Biochemist: A lone phenylalanine stands out among the leucines and charged residues at this site on the RNA polymerase sigma-70 factor from Chitinophaga. A 63-residue minibinder is set against it.

Target: MKYSQLDSDALLLNVRSGNAAAFSELYGRFWEPFYLFVYRRLRNEDDAKDVVQNVFVNIWLRREQMMVNNAAEPYLYTMLRNEMLKGISRSIKDRSRQQEMETLLQPELEQLLTPMQKEIIFNHIDGLVNDLPDRMQQVYRLSHEEQLGVREIASRLELSEQTVRNHLNAALKKLRFGLKEALLLILLADLV

Starting binder: MDEEDEEELDEEDFKRLARKIRLARNILRNGDLSPEEKASLVMEIIEQMIPILLELYARRKRR

Folding the sequences together gives this model.
């Protein structure tokens, strides 16, 4: 409700700051105009959906790196045009291979994540870990990144073993919640 | 476990994640399922993805 009254510049700034409700408004406001823009040029429904999908995924996953200088709509359409051109270039280059691959459609090919997508996932989890309260973060890293046992962590941090277990459980609960929220947003962005 | 073995585990886990993402997309696009059924199934898939993602992250940080 509140975000529906924001202009595109303000909306995109809120998305850059990590506001999921602003992203949902952005998605709802721009999905159809973006789809029509691409469809009129590509004349292929699935290709247009893919291009628009990639734009919104990139907006959310790379939101902190966006450069918004009071020109949100030109910026968004530039992203859209760039994604459309990448799709055309791949289609032209791979047309004959695409025909062959469609007859041999393999789950591995459809299910592969690109190196860029993998890096985006890792960076998001890294952000969630870095946002943990300091003591929870310390305990989590010692346990999972350095593989220390509860007793070793307790000795190193001068905590009881029970306090270490409590911090581990709390850290994992926060990470689980943050990941659940992020995955839901990514999947909702895929619906277009 | 050496570096090549860990890279193979990572690739296998990423393939599992990609398959779960595809399944969640198919569920969301299914015209025969109610919104409540879609939400329940997609959340179950998300719950299955979380431990895979956390293990992938931890393996990368240990290197």
């Amino acid at each position: 409700m509140k975000y529906s009254q924001l202009d595109s510049d303000a909306l995109l700034l809120n998305v850059r700051s990590g506001n999921a409700a602003a992203f949902s408004e952005l998605y709802g406001r721009f999905w159809e105009p973006f789809y029509l823009f691409v469809y009129r040029r590509l004349r292929n429904e699935d290709d247009a959906k893919d291009v628009v999908q990639n734009v919104f995924v990139n907006i959310w996953l790379r939101r902190e790196q966006m450069m918004v200088n009071n020109a949100a709509e030109p910026y968004l359409y530039t992203m859209l045009r760039n994604e459309m051109l990448k799709g055309i270039s791949r289609s032209i280059k791979d047309r004959s291979r695409q025909q062959e691959m469609e007859t041999l459609l393999q789950p591995e090919l459809e299910q592969l994540l690109t190196p860029m997508q993998k890096e985006i996932i890792f960076n998001h989890i890294d952000g969630l870990v870095n946002d943990l309260p300091d003591r929870m973060q310390q305990v989590y890293r010692l346990s999972h990144e350095e593989q220390l046992g509860v007793r070793e962590i307790a000795s190193r941090l001068e905590l009881s073993e029970q306090t270490v277990r409590n911090h581990l459980n709390a850290a994992l609960k926060k990470l689980r919640f943050g990941l659940k929220e992020a995955l839901l947003l990514i999947l909702l962005a895929d619906l277009v | 476990m050496d570096e090549e073995d860990e890279e193979e585990l990572d690739e296998e886990d990423f393939k599992r994640l990609a398959r779960k993402i595809r399944l969640a997309r198919n569920i969301l696009r299914n015209g025969d399922l109610s919104p409540e059924e879609k939400a329940s199934l997609v959340m179950e898939i998300i719950e299955q993805m979380i431990p895979i993602l956390l293990e992938l992250y931890a393996r990368r940080k240990r290197r």

Structural biologist: That is target Phe122, which the binder meets with Phe14 on its first helix and Leu56, Tyr57 and Arg60 on its second. The structures are models, so every effect on binding is a prediction, not a measurement.

Biochemist: The best design so far is our baseline. Should the trial with A18L, M49S and L54Q bind worse?

Structural biologist: Yes, it is predicted to. Binder Leu18 gains contact with target Leu112 and Leu113, but Gln54 loses target Leu175. Polar side chains at 49 and 54 probably suit the target's Leu183 and Leu179 poorly.

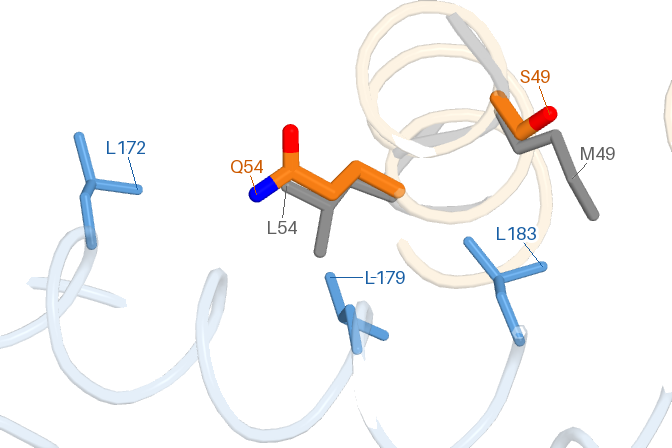
L54Q and M49S near target Leu179 and Leu183, with old side chains gray, new ones orange and target residues blue. Dashes in these pictures mark polar contacts in a single prediction; the description keeps to bonds found in a majority of the models.

Biochemist: Is R22Y with M43D and M49V better, worse or the same?

Structural biologist: About the same, in the prediction. Binder Tyr22 settles against target Leu109 and Leu112, and Asp43 pairs with target Lys180, while Val49 hardly reaches target Leu183. Gains and losses may cancel.

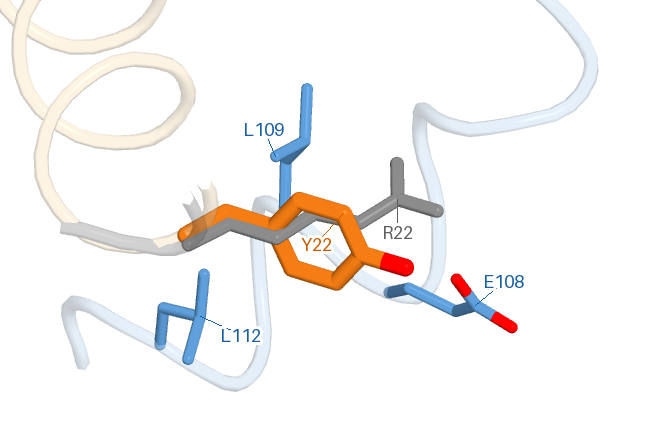
R22Y beside target Glu108, Leu109 and Leu112.

Biochemist: Do K15Y, L28M and R62H compromise recognition?

Structural biologist: Yes, predicted recognition suffers. Binder Met28 trades target Leu187 for Leu188, His62 shifts a backbone hydrogen bond from target His144 to Glu145, and Tyr15 adds packing. These exchanges don't clearly explain the decline.

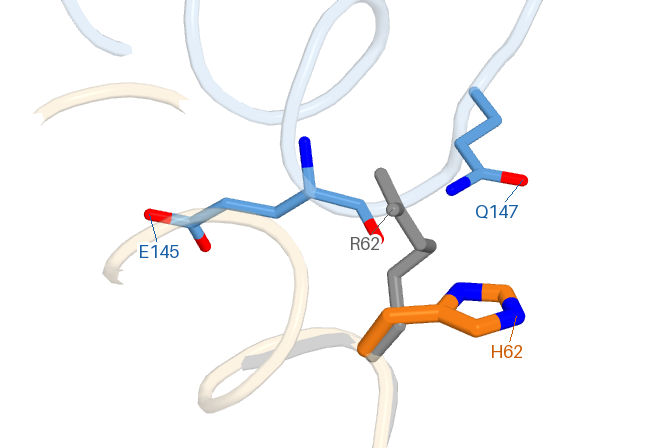
R62H with target Glu145 and Gln147.

Biochemist: Should F14M, M49L, L54F and K61Y leave binding intact or change it?

Structural biologist: Expect a large change for the worse. Binder Met14 loses target Phe122, and Tyr61 reduces the salt bridge with target Asp126 to a hydrogen bond. Either could matter. Binder Leu49 keeps target Leu183, and Phe54 adds contact with target Arg176, without rescuing the design.

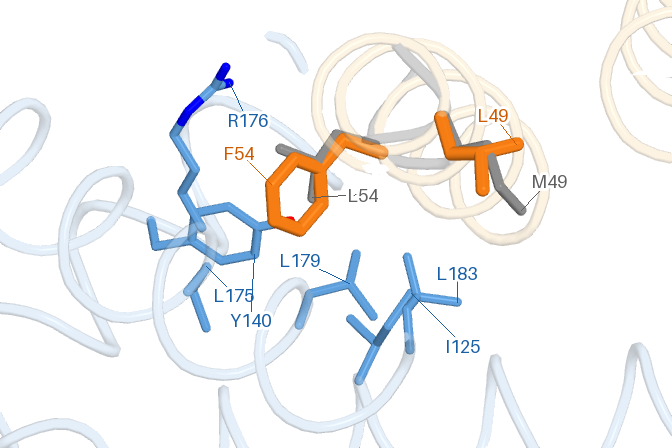
L54F and M49L among target Leu175, Arg176, Leu179 and Leu183.

Biochemist: Would F14L, K15R, R25A and I46N bind worse than the baseline?

Structural biologist: Yes, far worse by prediction. Binder Ile46 lay against target Lys180, Leu183, Leu184 and Leu187, a greasy patch where polar Asn46 keeps only Leu183. Binder Leu14 loses target Leu113 and Phe122, and Ala25 cannot pair with target Asp190, so the blame may be shared.

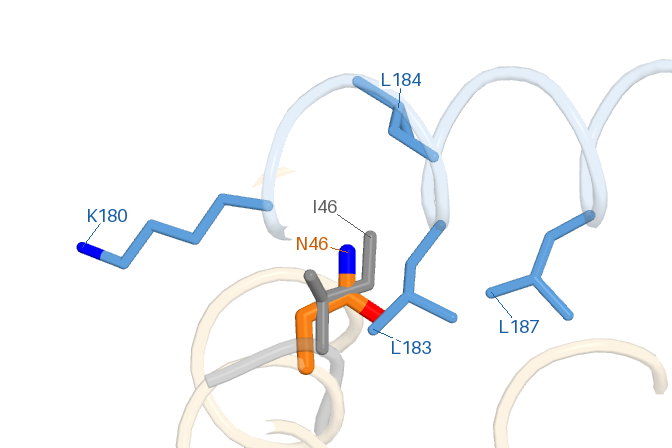
I46N facing target Lys180, Leu183, Leu184 and Leu187.

Biochemist: How does E11R with I46V and A58I compare?

Structural biologist: The computed outcome is about level, with a shifted pose. Binder Val46 loses target Leu187 but holds the rest of that patch, and Ile58 stays on target His144. Binder Arg11 gives up the salt bridge to target Lys118, which therefore looks dispensable.

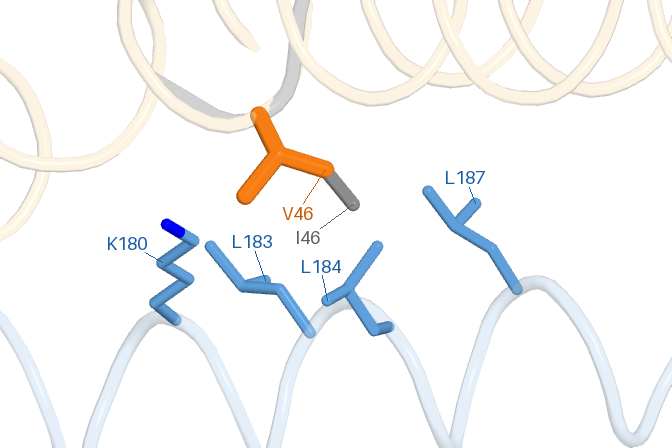
I46V against target Lys180, Leu183, Leu184 and Leu187.

Biochemist: Is recognition harmed by F14Y, E47R, A58L and R60L?

Structural biologist: Yes, in the models. Binder Arg47 and Leu60 forfeit salt bridges to target Lys180 and Glu119, respectively, and Tyr14 keeps target Phe122 but loses Leu113. The lost charge pairing is a plausible cause.

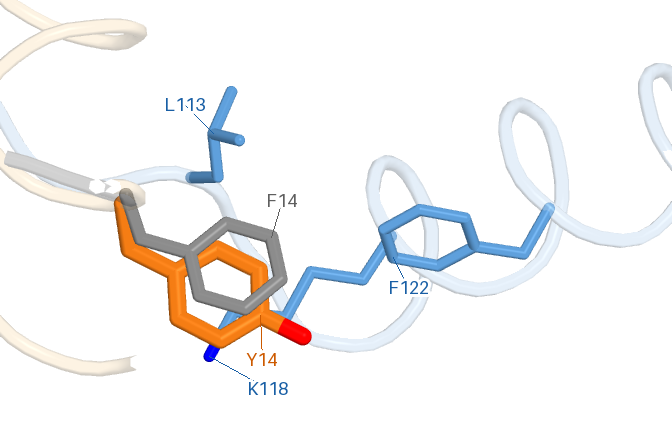
F14Y near target Leu113, Lys118 and Phe122.

Biochemist: Should I expect F14W, L17F, A18T and R62Q to change binding?

Structural biologist: Yes, for the better, and this prediction makes it the new baseline. Binder Trp14 keeps the phenylalanine's partners and adds target Ile121. Binder Phe17 reaches target Leu113, Ile121 and Leu183, where leucine had no stable contact. Thr18 rests on target Leu112, and Gln62 adds a hydrogen bond to target Gln147. The larger rings probably fill the hydrophobic surface better, though no substitution is isolated.

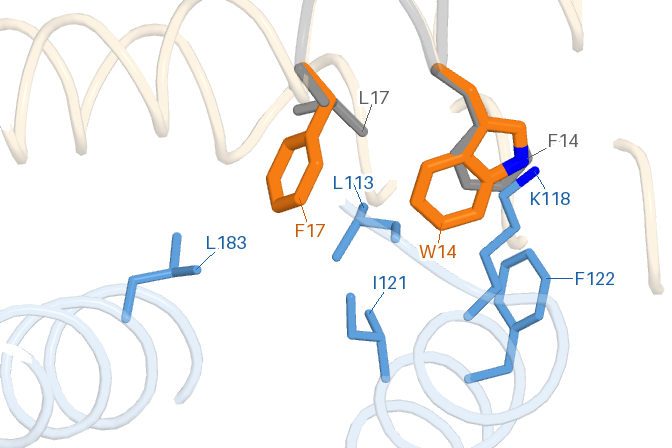
F14W and L17F with target Leu113, Lys118, Ile121, Phe122 and Leu183.

Biochemist: Do K15V, L41Y, L56Y and A58L fall short of that baseline?

Structural biologist: Yes, predicted binding is weaker. Binder Tyr41 loses target Ile88. Tyr56 gains target Ile121 and a bond to Lys118's backbone, but binder Trp14 loses target Phe122 and Phe17 loses Ile121. The added ring may crowd its neighbors.

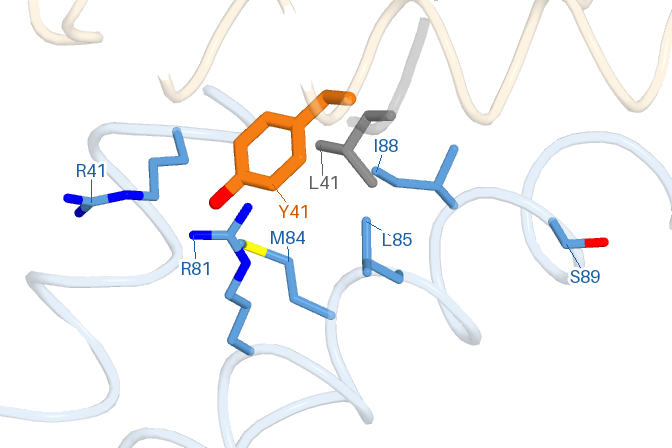
L41Y near target Leu85, Ile88 and Ser89.

Biochemist: Better, worse or the same for R22K, L54V, E55M and R60G?

Structural biologist: Much worse, the models say. Binder Gly60 abandons target Glu119 and Phe122, and glycine tends to destabilize helices. The shorter Val54 loses target Leu175 and only grazes Leu179. Binder Lys22 moves from target Leu112 to Leu109, apparently without compensating.

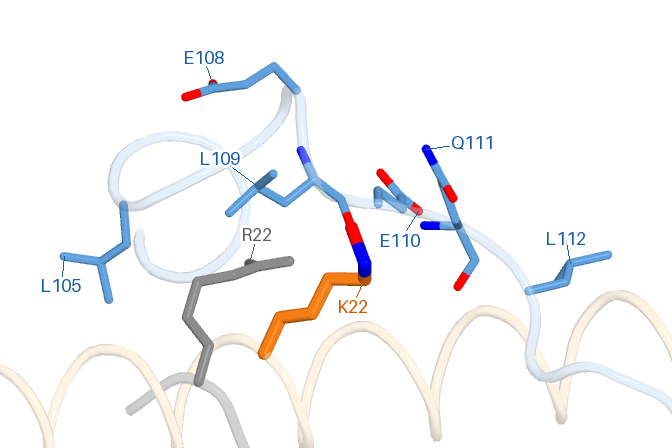
R22K beside target Leu109 and Leu112.

Biochemist: Does the trial with F17I, E44K and L54E compromise recognition?

Structural biologist: Yes, it is predicted to. Binder Ile17 loses nearly all the ring's packing, and Lys44 drops a hydrogen bond to target Ser89. Binder Glu54 gains a salt bridge to target Arg176 but leaves Leu175 and Leu179, probably a poor trade.

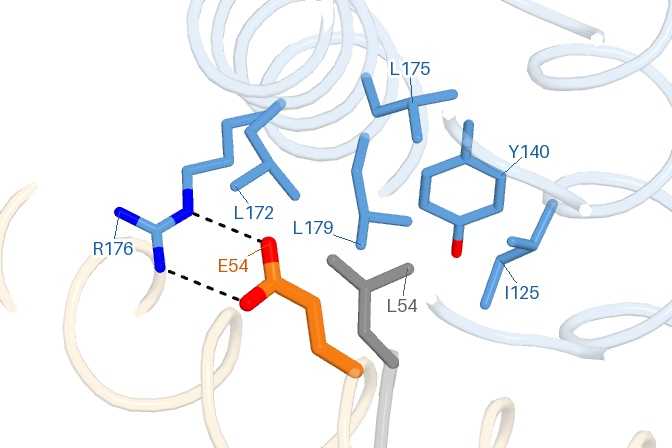
L54E among target Leu175, Arg176 and Leu179.

Biochemist: Would R29I, I46M and Y57R leave binding intact?

Structural biologist: Essentially intact, by prediction. Binder Met46 still covers the target's leucine patch, and position 29 had little contact to lose. Binder Arg57 keeps tyrosine's packing on target Phe122, Ile125 and Val129 and pairs with Asp126 and Glu145, perhaps offset by repulsion from target Arg141.

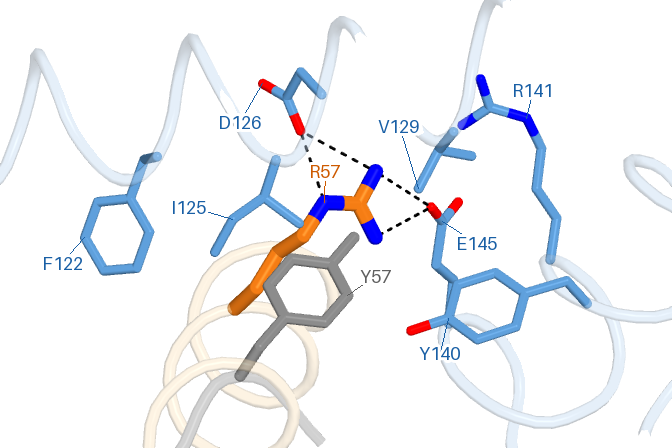
Y57R near target Phe122, Ile125, Asp126, Arg141 and Glu145.

Biochemist: Should R19K, E37I and I45V bind worse?

Structural biologist: No, expect about the same. The pose shifts, binder Lys19 loses target Glu102, and Val45 loses target Ile92. Those contacts seem to contribute little here.

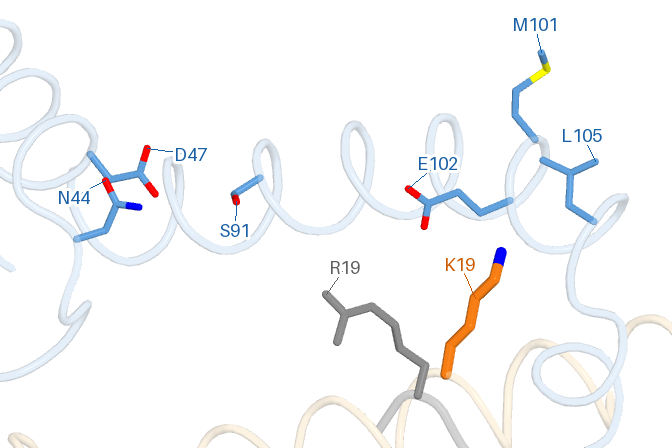
R19K near target Met101, Glu102 and Leu105.

Biochemist: Where does R22A with A24V and N26D stand?

Structural biologist: Roughly level in predicted binding, again in a shifted pose. Binder Ala22 loses target Leu112, Asp26 picks up target Leu105, and Val24 stays on target Leu187. This face of the first helix appears tolerant.

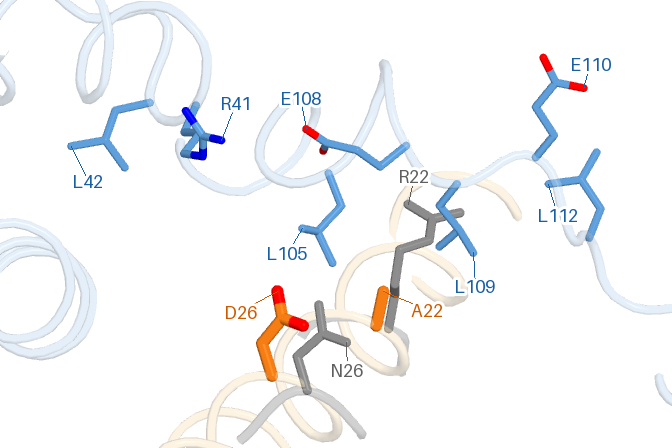
R22A and N26D near target Leu105, Leu109 and Leu112.

Biochemist: Do I50V, P51T and A58D impair recognition?

Structural biologist: No, predicted recognition improves, and they are carried forward. Binder Val50 keeps isoleucine's partners, Thr51 hydrogen-bonds to target Arg176, which proline only brushed, and Asp58 bonds to target Tyr140 and His144. Removing proline may also steady the helix. The pose shifts too, so credit cannot be assigned singly.

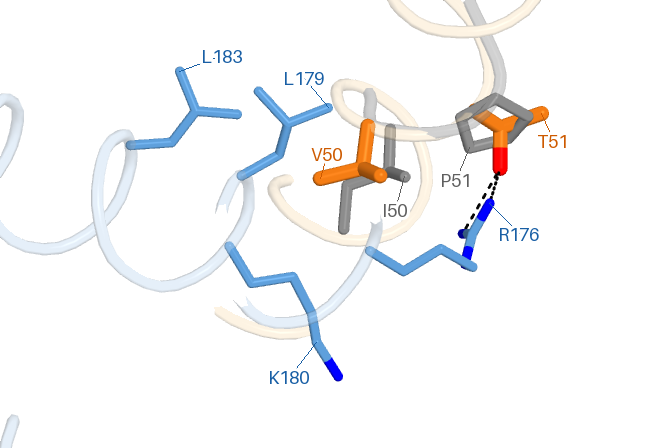
I50V and P51T with target Arg176, Leu179 and Lys180.

Biochemist: Which design is best overall?

Structural biologist: That one, which combines F14W, L17F, A18T, I50V, P51T, A58D and R62Q. It is predicted to bind better than the start, with a confidently modeled interface.

Final binder: MDEEDEEELDEEDWKRFTRKIRLARNILRNGDLSPEEKASLVMEIIEQMVTILLELYDRRKQR

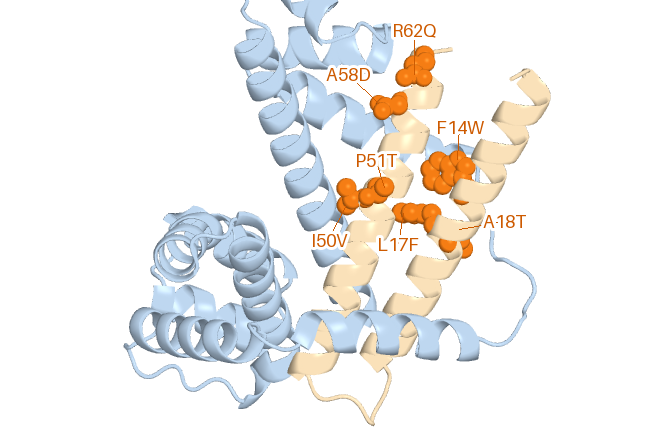
The final complex, with the target pale blue, the binder pale orange and the substituted side chains as orange spheres.

Biochemist: So what does this target want?

Structural biologist: The predictions favor large aromatics at binder positions 14 and 17, around target Leu113, with tryptophan at 14 reaching Ile121 and Phe122. They favor a hydrophobic side chain at 46, whether isoleucine, valine or methionine, and leucine at 54 against target Leu179. Binder position 57 takes tyrosine or arginine, each combining packing with a polar bond to target Asp126.

Around that core they favor hydrogen bonding from binder Thr51, Asp58 and Gln62, and salt bridges from binder Glu47, Arg60 and Lys61 to target Lys180, Glu119 and Asp126, respectively. Since substitutions came in groups, each preference is an inference. The predictions argue against shrinking 14 or 17, putting polar residues at 46 or 54, adding bulk at 56, or stripping the arginine from 60.